Researcher: The target is the tyrosine-protein phosphatase domain of the probable dual specificity protein phosphatase DDB_G0283417, from Dictyostelium discoideum.

Target sequence: NNNYESINLYIGSQDAAFNKLDLQLKNIKSILNVGIGINNLFTKENSDINDGFIINYCNVEIFDDVNFNIIEKFDKCFEFIDSNIGGVENNGILVHCNAGVSRSATILISYLMKKLKIPLSLSLEILKSSRPQCKPNQGFLKQLEIFEKELLF

Starting minibinder: MKELIEKEKEIKKKNGTKDADLKLILFIPGESDDKNTYYELIVEFDNGAKMIFRIYKSGKKELFYEPSPNQ

Here is the predicted structure of the unmutated complex.
């Protein structure tokens, strides 16, 4: 009776992005890499050394800096997430940065705000319930407040 | 909103969340009609208990708790 399509969003550090076994067990097929200086390990070009394991990557370099304009990056991040979630196999997506605390958290908080039409406070609560160490920097928090006002609820 | 926050705190206190590097935010769209369209976000604890946020298109929000099957 239900037309459900579960959407498996994951957040983590760069170490999560390198953990082949964990990615496989969780059926993660796509990675949004919003960190700095982090190589994509499971590319098509590297498939021979990874036993054919290939991840679909999107790289959006975001500095963890209170003055970095992260709002400008939201649309590209959201498009990648929306294009790579769901489907017949119910594939998962990992959004990661270097530490999995500020940049990736900010992207997922903003995504949930827009996708679910929920306020910043609830989106932050949901994310922290899953990963308690999530703490966008103060500049990102101010930008999330601006983004909240731009959204029509 | 105060009631949802307090309920969430009780659920977390009872079940705990172990620190792991890769964390799930499960989103399940659900629909019965336009007024009752909702989304579910599921937080699963290490012991198998689940905390479920249900968010309706109408703006209504609910929090459900499924205890661990081993309790």
């Amino acid at each position: 009776n239900n037309n459900y399509e579960s959407i498996n969003l994951y957040i983590g550090s760069q170490d999560a992005a390198f953990n082949k076994l964990d990615l496989q067990l969780k059926n993660i097929k796509s990675i949004l890499n919003v960190g700095i200086g982090i190589n994509n390990l499971f590319t098509k070009e590297n498939s021979d050394i990874n036993d054919g394991f290939i991840i679909n990557y999107c790289n959006v370099e975001i500095f963890d800096d209170v003055n970095f304009n992260i709002i400008e990056k939201f649309d590209k991040c959201f498009e990648f997430i929306d294009s790579n979630i769901g489907g017949v196999e119910n594939n998962g997506i990992l959004v990661h940065c270097n530490a999995g605390v500020s940049r990736s958290a900010t992207i997922l908080i903003s995504y949930l705000m827009k996708k679910l039409k929920i306020p910043l406070s609830l989106s932050l609560e949901i994310l922290k319930s899953s990963r308690p160490q999530c703490k966008p920097n103060q500049g990102f928090l101010k930008q999330l407040e601006i983004f909240e006002k731009e959204l029509l609820f | 909103m105060k009631e949802l926050i307090e309920k969430e705190k009780e659920i977390k206190k009872k079940n705990g969340t172990k620190d792991a590097d890769l964390k799930l935010i499960l989103f399940i769209p659900g629909e019965s009609d336009d007024k009752n369209t909702y989304y579910e976000l599921i937080v699963e604890f290490d012991n198998g208990a689940k905390m479920i946020f249900r968010i309706y298109k109408s703006g209504k929000k609910e929090l459900f708790y499924e205890p661990s099957p081993n309790q």

Modeller: All structures and binding effects here come from computed models of the complex, not from measurements.

Researcher: What does Y38W, in a binder loop, do?

Modeller: Predicted binding is essentially unchanged. Neither version is placed reliably on the target, so there are no contacts to interpret. The starting design remains the reference, the best design so far, on which each variant is built.

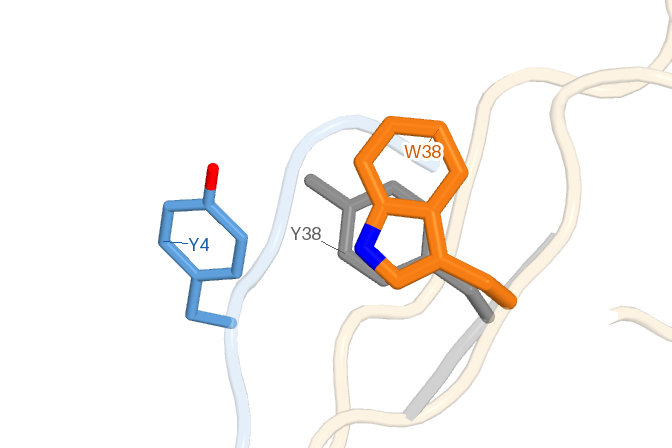
Y38W near target Y4, with the old side chain gray, the new one orange and the target's residues blue. The close-ups each come from a single predicted structure, whose polar contacts are dashed; the discussion ignores those that don't recur across predictions.

Researcher: And T17A in a loop, with K23E in the first strand?

Modeller: The pair reduces predicted binding and is dropped. It removes a hydroxyl and reverses a charge, but the binder's placement is too uncertain to say which matters.

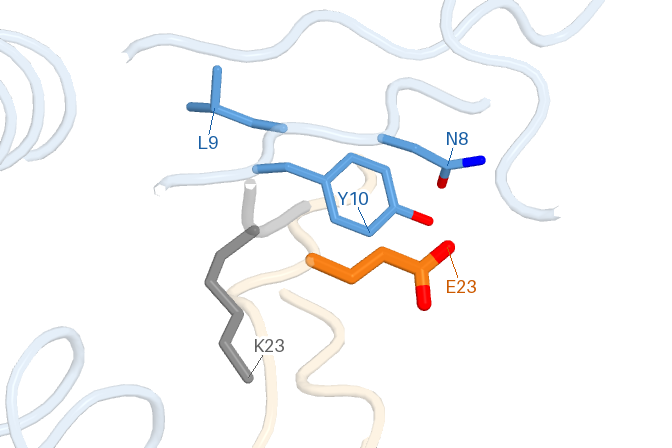
K23E near target N8, L9 and Y10, with the old binder laid onto the new pose.

Researcher: What about F27Y and L41F, in the first and second strands?

Modeller: Predicted binding stays about the same, so neither is kept. Both side chains grow, yet the binder still lacks a dependable position.

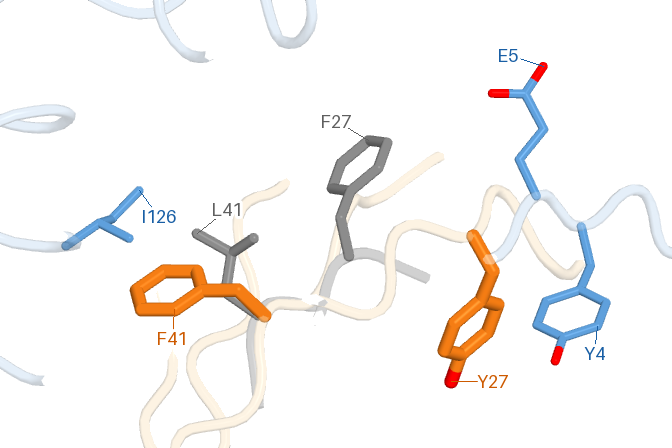
F27Y and L41F with target Y4, E5 and I126, the old binder overlaid on the new pose.

Researcher: How does the loop replacement G30P fare?

Modeller: Predicted binding is greatly improved, and this variant becomes the reference. The binder now has a well-defined placement, with P30 against target N3 and Y4. Proline restricts a backbone that glycine leaves flexible, so it may steady the loop while offering a small nonpolar surface.

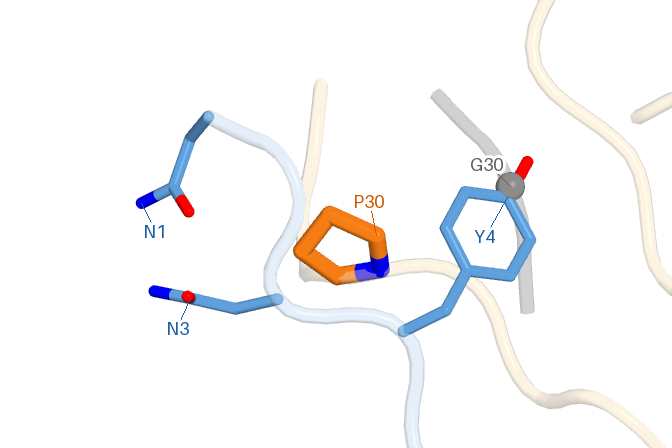
G30P near target N1, N3 and Y4, with the old binder laid onto the new pose.

Researcher: What happens with A20Y, in another loop?

Modeller: There is no appreciable change in predicted binding, and A20 stays. Alanine only grazes target S130 and R131. Tyrosine rests against S130, and binder L22 gains a backbone hydrogen bond to target I11, but these additions bring no evident advantage.

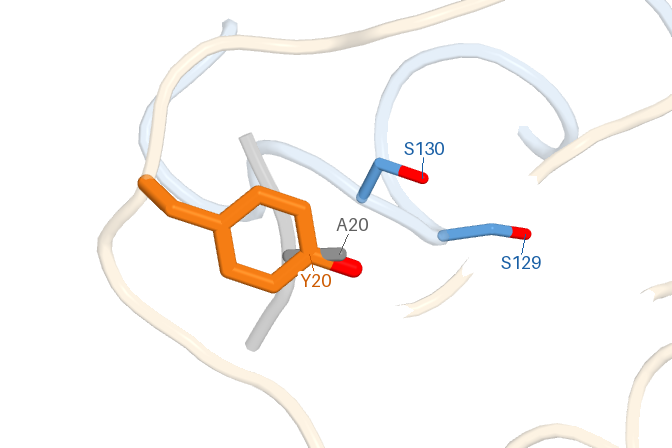
A20Y beside target S129 and S130, the old binder overlaid on the new pose.

Researcher: And K12R in the helix, together with K61V in the fourth strand?

Modeller: They improve predicted binding, and both enter the reference. Arginine keeps lysine's salt bridge to target E125 and its contact with S129, and also reaches K128. Binder position 61 shifts from brushing target K117 and I118 to brushing L122. Binder I5 gains contacts with target S121 and E125, while binder L24 loses packing against target L9. Arginine's reach may help, but the two replacements cannot be judged separately.

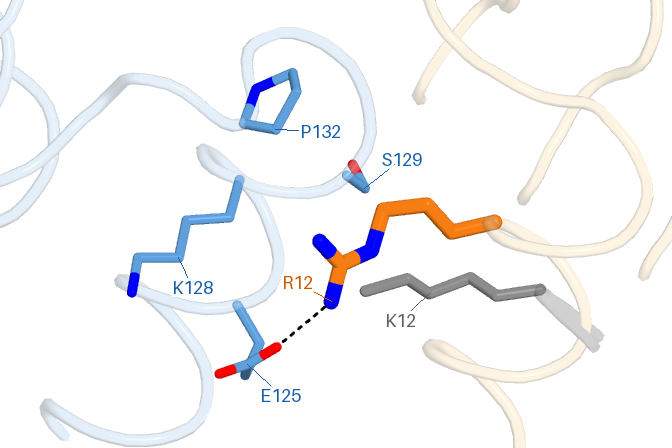
K12R with target E125, K128, S129 and P132.

Researcher: What does Y39I do in the second strand?

Modeller: Predicted binding is reduced, so Y39 stays. Tyrosine lies against both target K115 and L116, whereas isoleucine meets only L116. The shorter side chain probably covers too little of this patch.

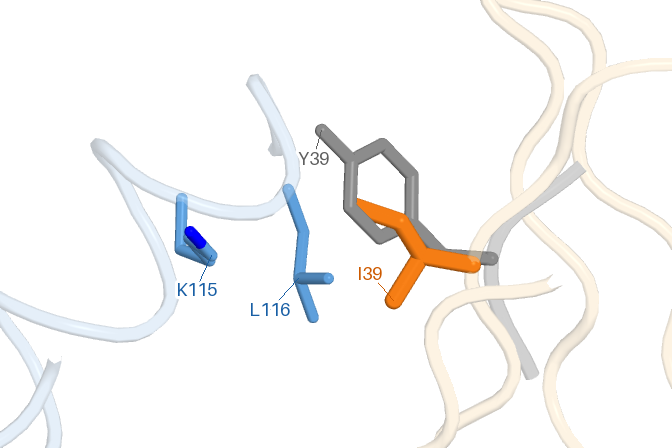
Y39I beside target K115 and L116.

Researcher: How about I5Y, in the helix?

Modeller: This variant reduces predicted binding and is set aside. Isoleucine sits against target S121, L122 and E125. Tyrosine retains the last two contacts and hydrogen-bonds to S121 and the L122 backbone. Although binder D21 gains contact with target Y10, binder M1 and F27 lose target P119 and Y4, respectively. The bulky ring may shift the binder enough to outweigh its new bonds.

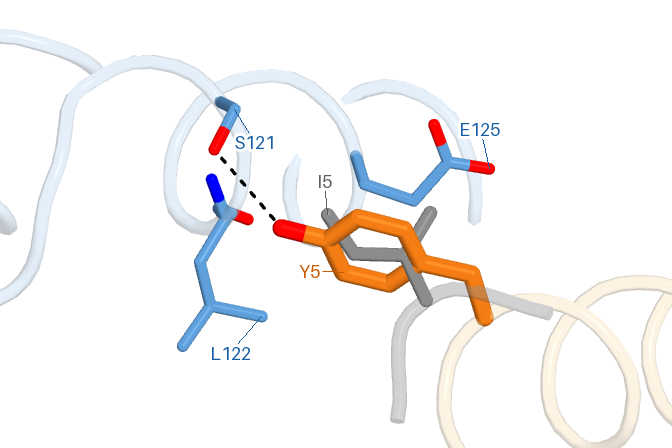
I5Y with target S121, L122 and E125.

Researcher: What follows from M1L at the N-terminus, with L24H in the first strand?

Modeller: Predicted binding is sharply reduced, and the reference stands. Binder L24 only skims target I7 and L9, whereas histidine hydrogen-bonds to N8 and lies against N8 and Y10. Binder T17 also gains target P132. However, position 1 keeps target L122 but loses P119, binder I5 loses target S121 and L122, and binder Y39 loses target K115. That lost packing may be the cause, though neither replacement can be blamed alone.

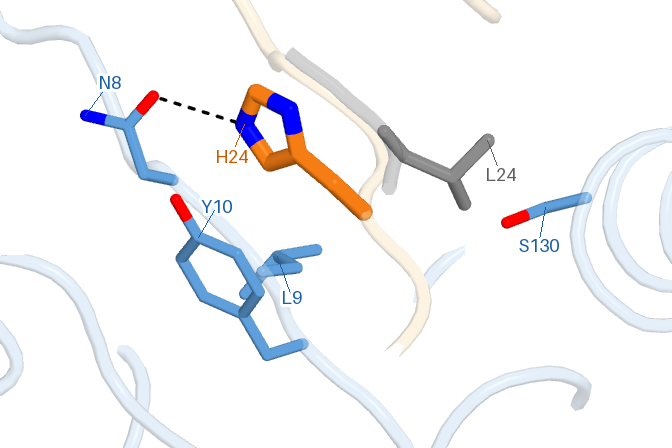
L24H with target N8, L9, Y10 and S130, the old binder overlaid on the new pose.

Researcher: And L4D, in the helix?

Modeller: It reduces predicted binding, so L4 is retained. Leucine makes a hydrophobic contact with target L122, while aspartate finds no lasting partner. A short, charged side chain probably suits this nonpolar spot poorly, even though binder V61 now settles against L122.

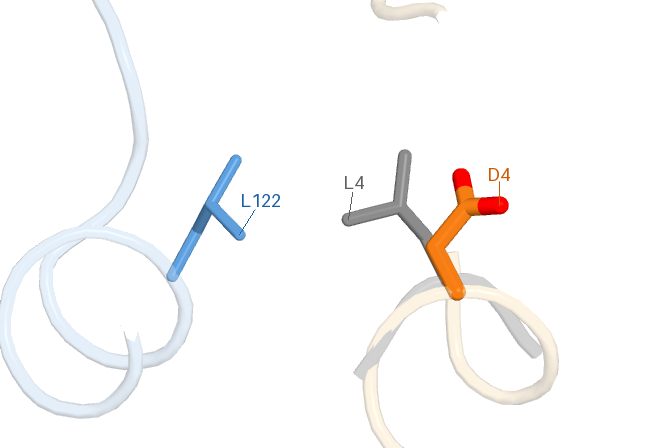
L4D beside target L122.

Researcher: What about E8I, one turn along?

Modeller: Predicted binding is improved, making this the reference. Glutamate sits against target E125, bringing two negative charges together. Isoleucine keeps the contact without the repulsion, which likely explains the gain. Binder R12 adds a hydrogen bond to the E125 backbone and binder V61 meets target L122, although binder I5 and F53 lose L122, and binder L41 loses target L112.

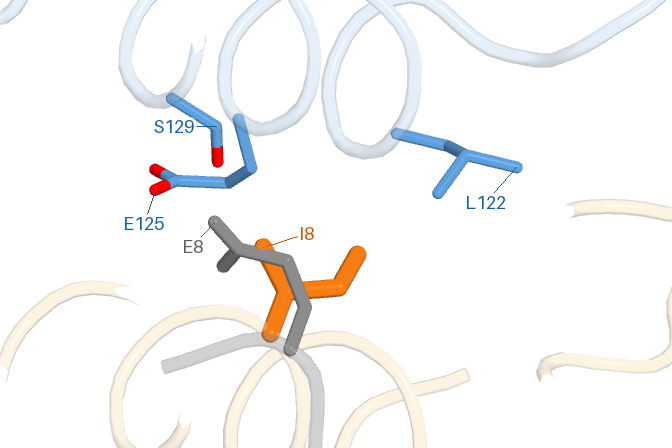
E8I with target L122, E125 and S129.

Researcher: How does the loop respond to A20E?

Modeller: Predicted binding is about unchanged, and alanine remains. It lightly touches target S130 and R131, and glutamate just reaches S130, forming no salt bridge with R131. Together with A20Y, this suggests that the side chain here contributes little.

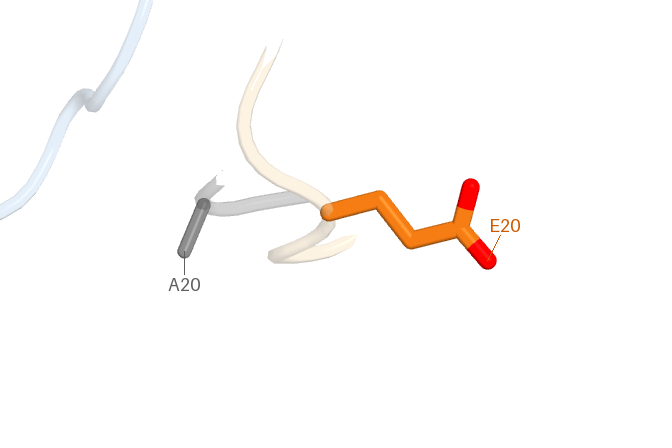
A20E, with the old binder laid onto the new pose and no target residue close enough to draw.

Researcher: What about L24H paired with F27V, both in the first strand?

Modeller: Together they improve predicted binding, and both join the reference. Position 24 trades a backbone hydrogen bond with target L9 and packing against S130 for a hydrogen bond to N8, packing against N8 and Y10, and a backbone hydrogen bond to S130. Position 27 leaves target Y4 and S6 to lie against I7 and pair with its backbone, a bond that binder L26 gives up.

Nearby, binder K18 reaches target Q133 and binder D21 hydrogen-bonds to target S13, while binder L22 and K23 lose some packing. The strand appears to realign along the target's. Since L24H also occurs in a much poorer variant, its effect may depend on the accompanying residues, and neither replacement earns sole credit.

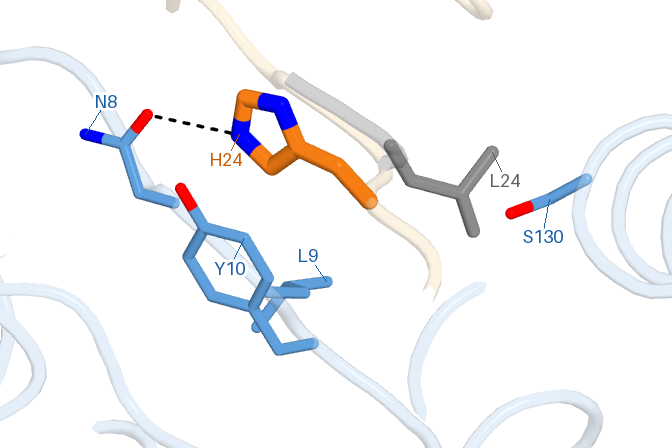
L24H near target N8, L9, Y10 and S130, with the old binder laid onto the new pose.

Researcher: And K23F, in the same strand?

Modeller: Predicted binding is greatly reduced, so K23 stays. Lysine pairs its backbone with target I11 and lies along S130 and R131. Phenylalanine loses that pairing and makes only glancing contact with target N8, L9, Y10 and S130. Binder K18 and L22 also lose target Q133 and I28, respectively, though binder T17 gains target P132. The rigid ring probably fits poorly where the flexible lysine lies, unsettling the strand and loop.

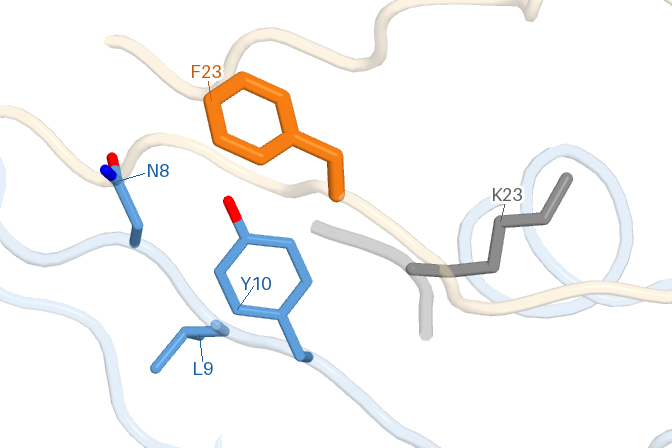
K23F with target N8, L9 and Y10, the old binder overlaid on the new pose.

Researcher: What does V27N do, further along that strand?

Modeller: It reduces predicted binding, and valine is kept. Asparagine touches target Y4 but gives up both the packing and the backbone bond with I7. Binder L22 and K23 gain contacts, but the loop's links to target S13 and Q133 disappear. Valine, being nonpolar and well suited to strands, may hold the alignment better.

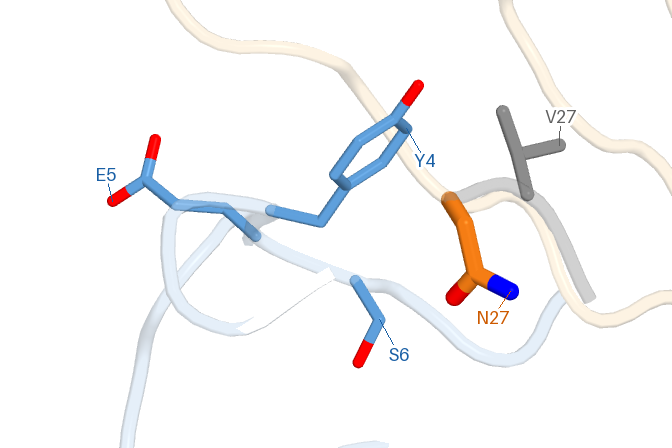
V27N near target Y4, E5 and S6, with the old binder laid onto the new pose.

Researcher: And H24I, also in that strand?

Modeller: Predicted binding is reduced, leaving H24 in place. Isoleucine pairs with the backbone of target L9 and contacts L9 and S130, much as leucine does. Histidine's contacts with target N8 and Y10 are lost, as are the loop's links to target S13 and Q133. An aliphatic residue here seems to favor the earlier strand alignment.

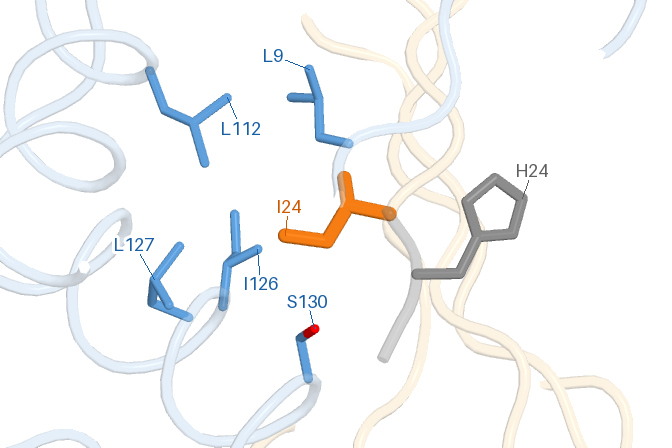
H24I with target L9, L112, I126, L127 and S130, the old binder overlaid on the new pose.

Researcher: Which design ranks highest overall?

Modeller: The one carrying E8I, K12R, L24H, F27V, G30P and K61V. Its interface is confidently modelled, and predicted binding is greatly improved over the start.

Its sequence is: MKELIEKIKEIRKKNGTKDADLKHILVIPPESDDKNTYYELIVEFDNGAKMIFRIYKSGKVELFYEPSPNQ

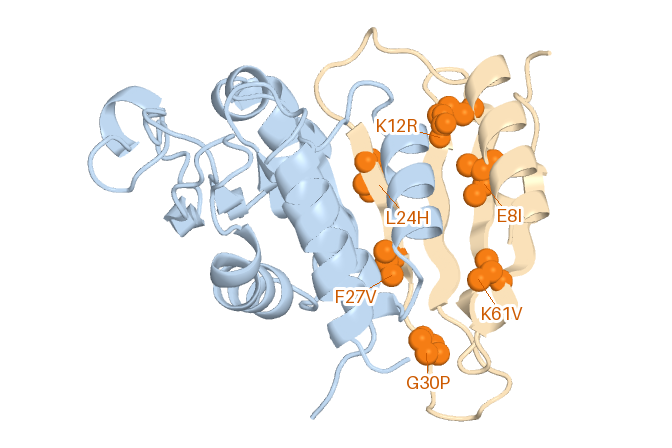
The whole final complex, with the target pale blue, the binder pale orange and side chains that differ from the start as orange spheres.

Researcher: What does this target want from a binder?

Modeller: The predictions favor a strand whose backbone at binder positions 23, 25 and 27 pairs with target I11, L9 and I7. They prefer lysine at 23, and histidine at 24, facing target N8 and Y10, combined with valine at 27. Proline is favored at 30 in the following loop. In the preceding loop, binder D21 bonds to target S13 and R131, while position 20 tolerates varied side chains.

Against the target's helices, the models favor nonpolar binder residues: leucine at 4 for target L122, and isoleucine at 5 and 8 beside target E125. Binder R12 supplies a positive partner for E125, and an aromatic ring at binder position 39 covers target L116.

The predictions argue against acidic residues at binder positions 4 and 8, bulky rings at 5 and 23, isoleucine at 24 or 39, and asparagine at 27.